# Side-chain replacements in a minibinder against a helix-turn-helix regulator

An arginine stands out from a helix of the target, a helix-turn-helix transcriptional regulator from Alphaproteobacteria, placing a positive charge beside a patch of alanines and leucines. Nearby, a glycine-rich loop leads into a strand.

Target sequence: MLTPALSRAARALLDWSQEQLAEASHLGLSTVRDFERGRRVPSHNNLAGIERALRDAGIDFTPENGGGAGVRFRVRADGAQGEH

Starting minibinder, 67 residues: SPPLPDEEIERVLARAVRLAKRFGRRNFTIYISREGRLRLELARDVAEEVRREFPDLEVIPAPPPPQ

Modelled complex:
């Protein structure tokens, strides 16, 4: 599940502001800001929208494996790098 | 390592991302525990630079891409 900390980390990878994430997620800036501050739990649909926006921008989420959940740039997903 | 404040986490990550871009590296994974502990998995050359700048940060070299 996307957490405030993972959202902030994903934005850092993309060099995005909270405003850019909000625009990509089709949400208000205050919704993203309050979520990342831990002040408000977004609806299920809003969380899914934020996660989808991050994935569409090239973020891959890795599951919890004892050391914490992770985020990274997606590598070789859908042929983004090309083979030639 | 102790958890970092949110403001310091963003600063550290922004610097590490800049270094990774400078080295042309995209194998960059950020792990964050529920307690807020930050751990970076970075390409070796990036990891060396990040450790030099942030010696208390947990940094591990990324494994080679899978075959």
């Amino acid at each position: 599940m996307l957490t405030p900390a993972l959202s902030r980390a994903a934005r850092a990878l993309l060099d995005w502001s909270q405003e850019q994430l909000a625009e990509a997620s089709h949400l208000g800036l205050s919704t993203v800001r309050d979520f990342e501050r831990g002040r408000r739990v977004p609806s299920h649909n809003n969380l899914a929208g934020i996660e989808r926006a991050l994935r569409d921008a090239g973020i891959d989420f890795t599951p919890e494996n004892g050391g914490g959940a992770g985020v990274r740039f997606r590598v070789r997903a859908d042929g983004a790098q090309g083979e030639h | 390592s102790p958890p970092l404040p949110d403001e310091e986490i963003e600063r550290v990550l922004a610097r590490a991302v800049r270094l990774a871009k400078r080295f042309g590296r995209r194998n960059f994974t950020i792990y964050i525990s529920r307690e807020g502990r930050l751990r970076l998995e970075l390409a070796r050359d990036v990891a060396e630079e990040v450790r030099r700048e942030f010696p208390d940060l947990e940094v591990i070299p990324a494994p080679p891409p899978p075959q």

That arginine is the target's Arg8. In the starting design, the binder's first helix lies against it and against target Ala9, Ala12 and Leu13, while the binder's first strand forms backbone hydrogen bonds with target Ala69 and Val71. All structures and binding effects here are computed, so they are plausible estimates rather than measurements. Each round makes a replacement in the best design so far and is judged against that design.

1. Binder Glu10, in the first helix, rests on target Arg8 and forms a salt bridge with Arg11, but also lies near the like charge of Glu36. What does Glu10→Ile do? It is predicted to weaken binding. Isoleucine still touches Arg8, but the salt bridge is gone and the binder shifts. A negative charge probably suits this arginine-rich spot better than hydrocarbon alone.

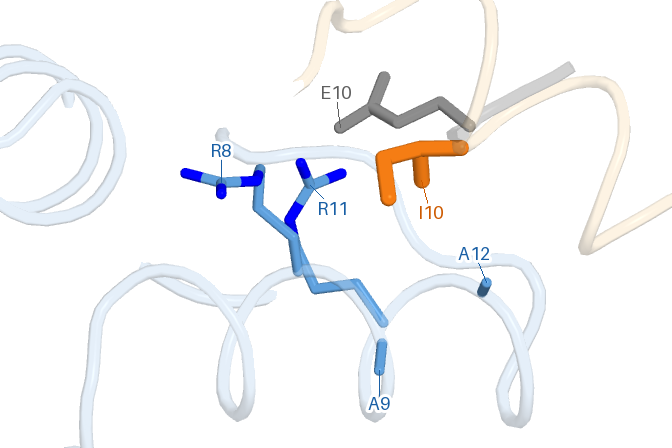
Glu10→Ile near target Arg8, Ala9, Arg11 and Ala12, with the old side chain gray, the new one orange and target residues blue. Throughout, dashed lines are the polar contacts of just the one model drawn; the discussion ignores those that don't recur across predictions.

2. In the binder's first strand, Tyr31 lies against target Gly70. How does Tyr31→Arg fare? The calculation disfavors it. Arginine hydrogen-bonds to target Thr62 and the Gly68 backbone and touches Gly67 and Gly68, while the binder moves and its Arg26 leaves target Phe73. The new polar contacts may not repay the loss of a flat ring lying over glycine.

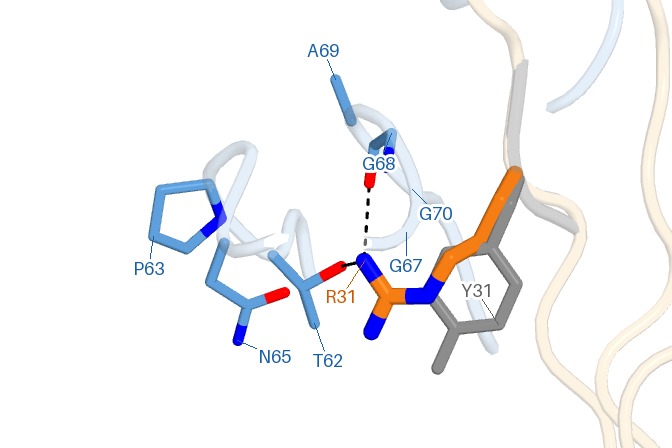
Tyr31→Arg beside target Thr62, Gly67, Gly68 and Gly70.

3. Binder Ile30, in the same strand, contacts target Ala9, Leu13 and Val71 and pairs with the Val71 backbone. What follows from Ile30→Asn? Predicted binding is reduced. The backbone hydrogen bond survives, but the side-chain packing disappears, presumably because a small polar amide is a poor match for this nonpolar patch.

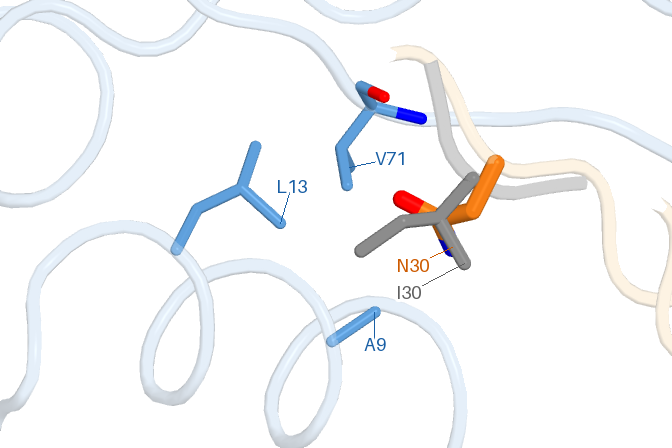
Ile30→Asn with target Ala9, Leu13 and Val71.

4. The binder's own Leu13 reaches from its first helix to target Ala9 and Ala12. What happens with Leu13→Glu? Predicted binding is greatly reduced. Glutamate leaves the alanines for target Arg8, and binder Asp6 loses its salt bridge to that arginine. The alanines offer nothing to stabilize a charge, which likely explains the cost.

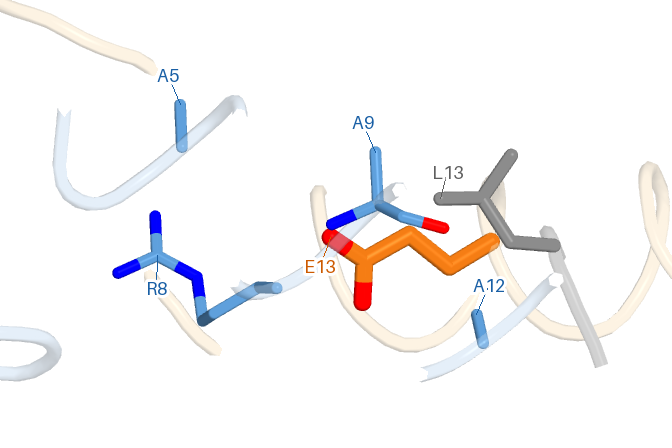
Binder Leu13→Glu facing target Ala5, Arg8, Ala9 and Ala12.

5. Leucine is an isomer of isoleucine. How does Ile30→Leu affect the binder where it meets target Ala9, Leu13 and Val71? It is strongly disfavored by the calculation. Leucine keeps Ala9, Val71 and the backbone bond but loses target Leu13. Shape seems to matter here: isoleucine branches next to the backbone, a geometry that generally suits strands.

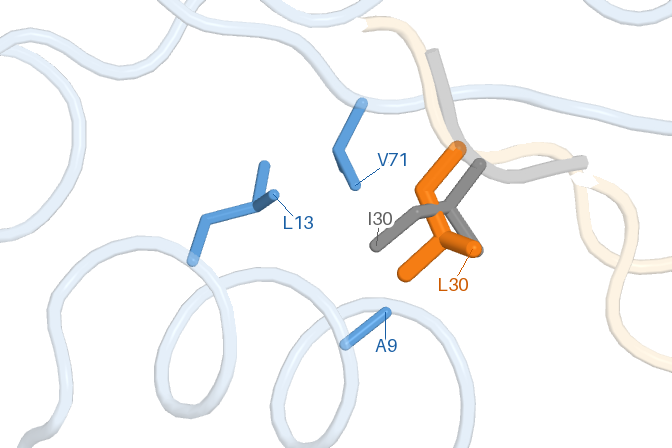
Ile30→Leu among target Ala9, Leu13 and Val71.

6. What if binder Leu13, over target Ala9 and Ala12, is shortened by Leu13→Val? This is predicted to strengthen binding, and Val13 is carried forward. Valine touches both alanines. Elsewhere, the salt bridge to target Arg8 passes from binder Asp6 to Glu10, and binder Phe28 takes over from Arg26 against target Phe73. A compact nonpolar side chain may let the helices settle together more comfortably.

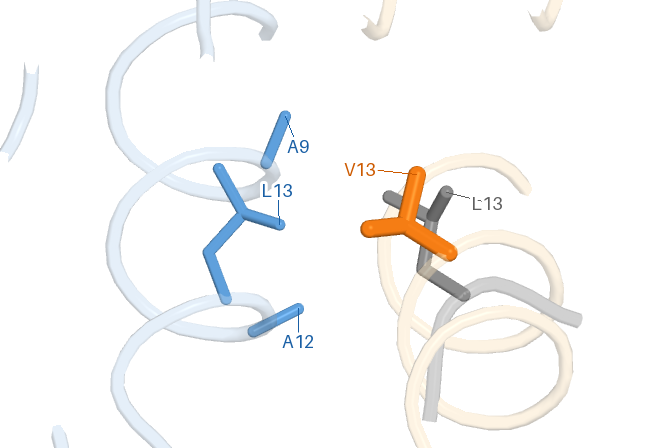
Binder Leu13→Val opposite target Ala9, Ala12 and Leu13.

7. Arg39, in the binder's second strand, only grazes target Gly67. What comes of reversing its charge with Arg39→Asp? Predicted binding is sharply reduced, and the binder can no longer be placed reliably on the target. The faint original contact does not explain so large an effect.

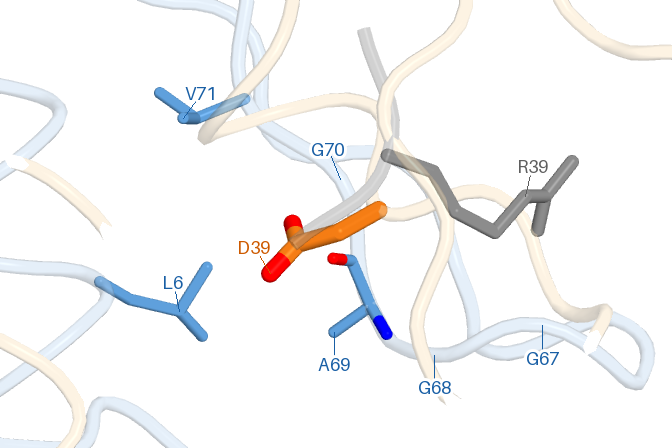
Arg39→Asp, laid onto the earlier design's pose, near target Leu6 and Gly67 through Val71.

8. Binder Ile30 now sits against target Leu13 and Val71, still paired with the latter's backbone. How does Ile30→His compare? The calculation strongly disfavors it. Histidine hardly reaches Val71, and even the backbone hydrogen bond is lost. Its flat, polar ring probably fits too poorly to let the strands pair.

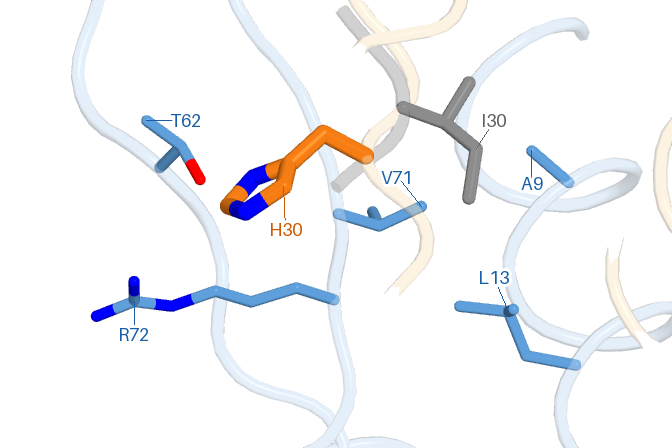
Ile30→His with target Ala9, Leu13, Thr62, Val71 and Arg72.

9. Farther along that strand, binder Ile32 touches target Ala5 and Leu6 and bonds to the Ala69 backbone. What does Ile32→His do? Predicted binding is essentially unchanged, so Ile32 stays. Histidine keeps Ala5 and the backbone bond but loses Leu6, while binder Ile30 regains target Ala9. These changes may offset each other.

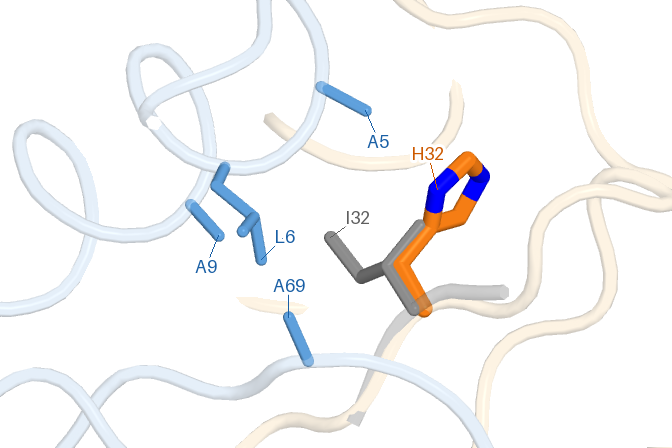
Ile32→His beside target Ala5, Leu6, Ala9 and Ala69.

10. Arg39→Asn puts a neutral amide where the binder's arginine brushes target Gly67. What is the result? It is predicted to weaken binding greatly, again leaving no dependable placement of the binder. Since asparagine and aspartate both fare badly, the loss of arginine's length or positive charge is a likelier cause than added negative charge.

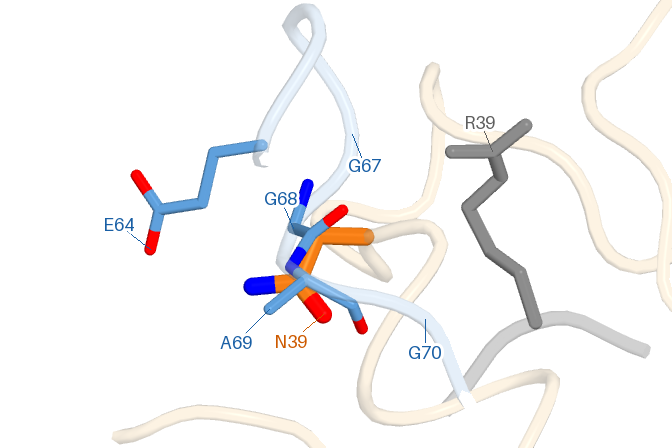
Arg39→Asn, superimposed on the earlier design's pose, near target Glu64 and Gly67 through Gly70.

11. Binder Phe28, in the first strand, lies against target Leu13 and Phe73. How does Phe28→Leu fare? It is favored by the calculation, and Leu28 joins Val13 in the best design so far. Leucine has the same partners, so the contacts alone do not explain the gain. It may fit between them more easily than a rigid ring.

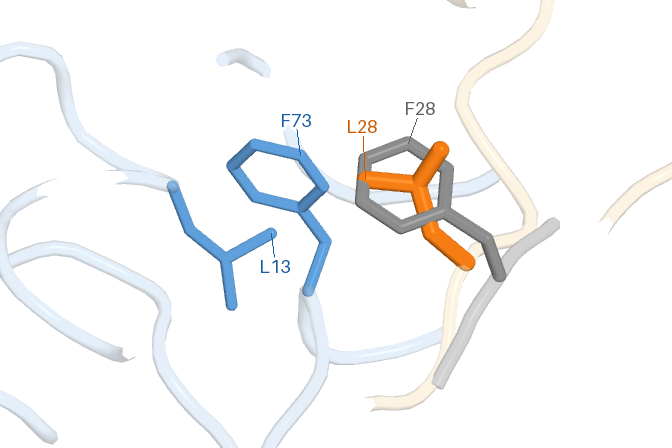
Phe28→Leu with target Leu13 and Phe73.

12. With Val13 and Leu28 in place, binder Ile30 still touches target Leu13 and Val71. What does Ile30→Leu do in this setting? Predicted binding is again greatly reduced. Leucine contacts target Ala9, Leu13 and Val71 and keeps the backbone bond, while binder Val13 trades target Ala9 for Leu13. The contact lost in round 5 thus cannot explain both results, and isoleucine's branching remains the more plausible reason.

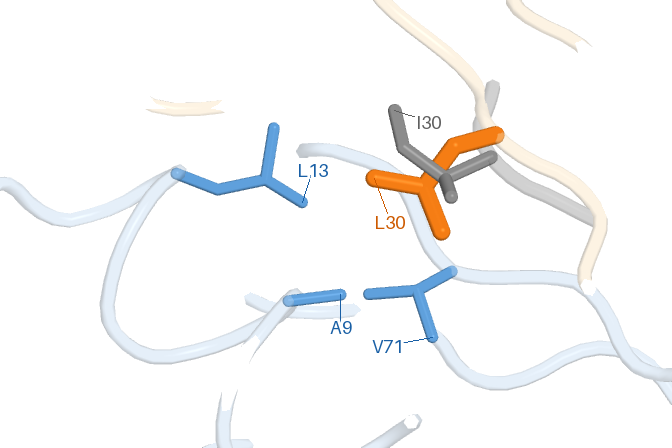
Ile30→Leu shown against target Ala9, Leu13 and Val71.

13. Arg26, in a binder loop, now touches Gln81 and Glu83 in the target's tail and hydrogen-bonds to the Gly82 backbone. What follows from Arg26→Phe? Predicted binding is about the same, and Arg26 remains. The ring lies against target Phe73, Gln81 and Gly82, and binder Lys21 gains a salt bridge with target Glu83, perhaps making up for the lost hydrogen bond.

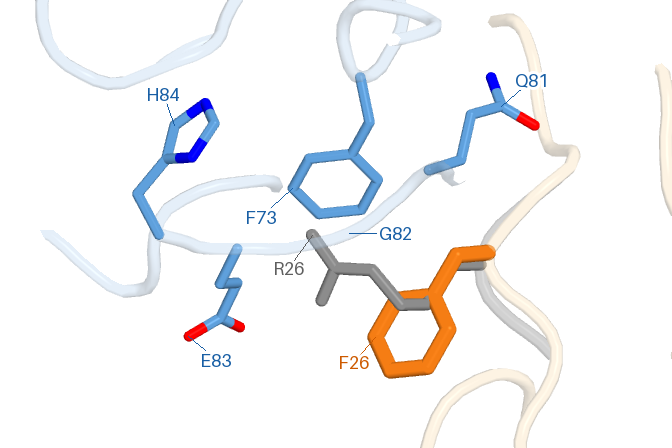
Arg26→Phe near target Phe73 and Gln81 through His84.

14. Leu19, in the binder's first helix, has no lasting contact with the target. What is the effect of Leu19→Phe? Predicted binding is practically unchanged, and the replacement is not kept. Phenylalanine finds no steady partner either, presumably because this position lies outside the interface.

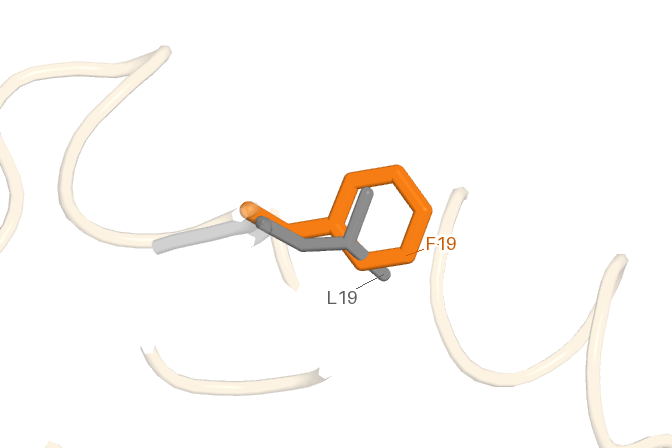
Leu19→Phe, with no target residue close enough to be drawn.

15. Binder Ser33, in the first strand, lightly brushes target Gly67 and Gly68. How does Ser33→Glu compare? The calculation disfavors it. Glutamate settles against Gly67 and binder Val13 reaches target Leu13, but binder Glu10 no longer packs against target Arg8. A larger, charged group beside the glycine loop may disturb the fit elsewhere.

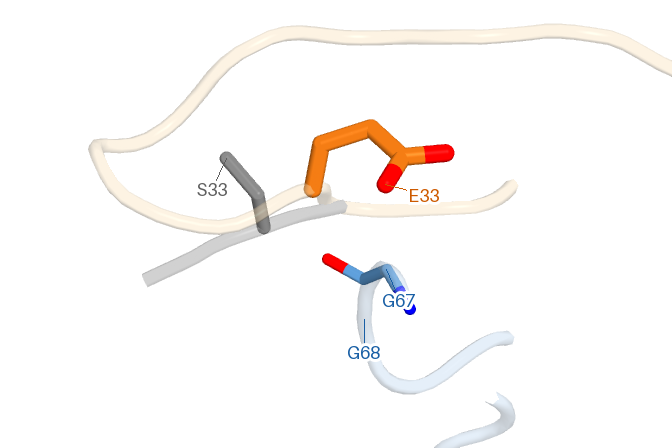
Ser33→Glu next to target Gly67 and Gly68.

16. What happens when Ile32→Leu moves the branch point of the binder side chain that meets target Ala5 and Leu6? It is predicted to weaken binding. Both contacts and the backbone bond to target Ala69 persist, and binder Asn27 and Arg39 even gain contacts, with target Gln81 and Gly67 respectively. None of this accounts for the decline.

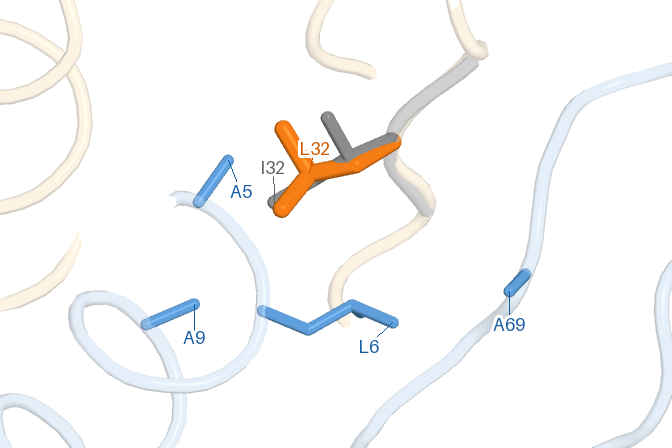
Ile32→Leu with target Ala5, Leu6, Ala9 and Ala69.

17. And what of Ile32→Phe, which offers the same target Ala5 and Leu6 a larger surface? Predicted binding is reduced. The ring adds target Ala9 and the backbone bond holds, while binder Ile9 replaces Asp6 against target Ala5. Because histidine is tolerated here and leucine and phenylalanine are disfavored, exact shape probably counts for more than greasiness.

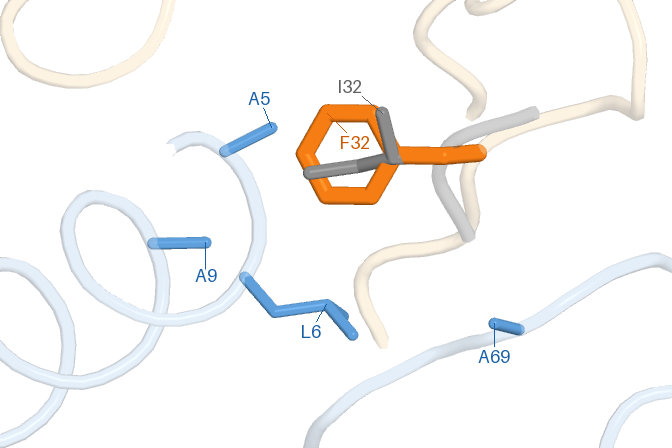
Ile32→Phe among target Ala5, Leu6, Ala9 and Ala69.

18. Binder Arg26 still lies along target Gln81, Gly82 and Glu83. What does Arg26→Trp bring? Predicted binding is roughly unchanged, so arginine is retained. Tryptophan covers those residues and target Phe73, and binder Lys21 again pairs with Glu83. The target's tail may be too flexible to reward extra packing.

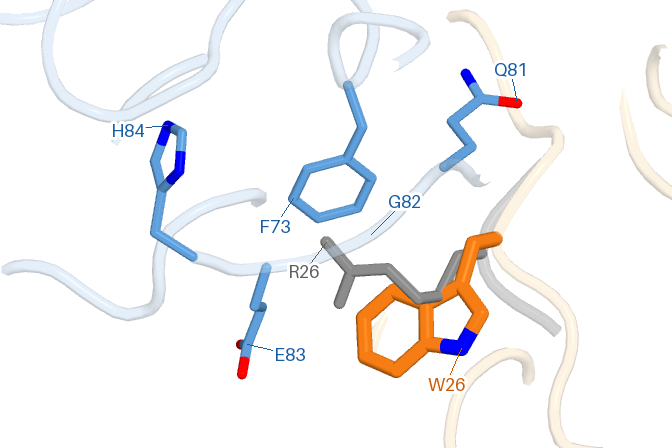
Arg26→Trp alongside target Phe73 and Gln81 through His84.

19. Binder Glu10 now forms salt bridges with target Arg8 and Arg11 and remains close to Glu36. How does the shorter acid in Glu10→Asp fare? Predicted binding is improved, and Asp10 is kept. It gives up Arg11 but holds Arg8 and is no longer near Glu36. Binder Asp6 also regains its bridge to Arg8, and Val17 takes over target Ala12 from Val13. Keeping the charge while easing repulsion is the likely advantage.

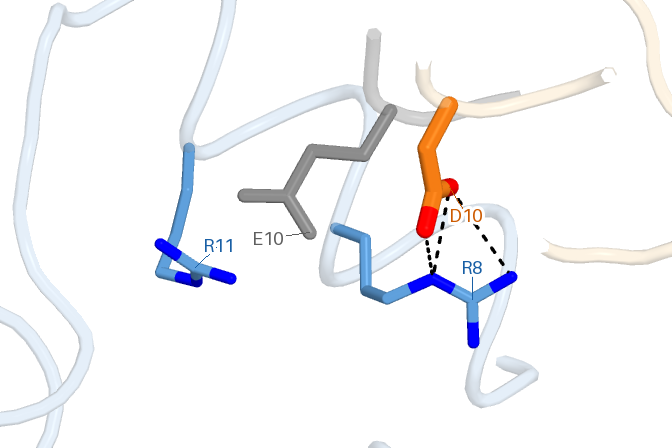
Glu10→Asp facing target Arg8 and Arg11.

The best design overall carries Glu10→Asp + Leu13→Val + Phe28→Leu. The calculation strongly favors it over the start and models its interface with confidence.

Final sequence: SPPLPDEEIDRVVARAVRLAKRFGRRNLTIYISREGRLRLELARDVAEEVRREFPDLEVIPAPPPPQ

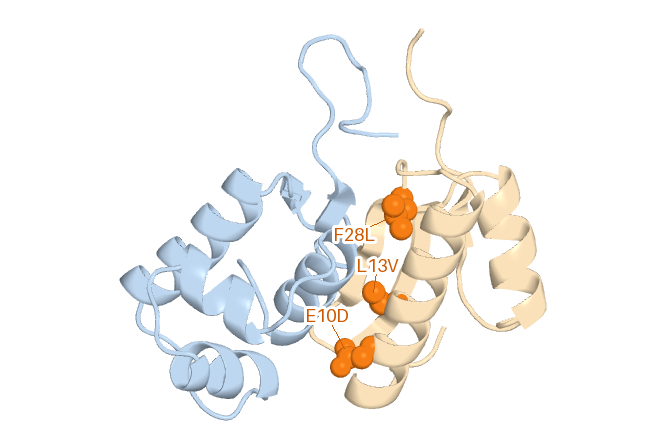
The whole final complex, with the target pale blue, the binder pale orange and the changed side chains Asp10, Val13 and Leu28 as orange spheres.

Along the binder's helix, the predictions favor acids near target Arg8, supplied by Asp6 and Asp10. At position 10, aspartate ranks above glutamate, and glutamate above isoleucine. Position 13 does best with a compact nonpolar valine over target Ala9, while binder Val17 covers target Ala12 and Leu13.

Along the binder's first strand, the predictions favor backbone pairing with target Ala69 and Val71, supported by side chains of particular shapes: Leu28 against target Leu13 and Phe73, Tyr31 over Gly70, and especially Ile30 among Ala9, Leu13 and Val71. Binder position 32 accepts isoleucine or histidine. In the second strand, Arg39 is worth keeping, and in the final model it touches target Gly67 and hydrogen-bonds to Asn65.

The calculation argues against glutamate at binder positions 13 and 33, leucine, histidine or asparagine at 30, arginine at 31, leucine or phenylalanine at 32, and aspartate or asparagine at 39. Aromatic rings at 19 and 26 bring no predicted gain.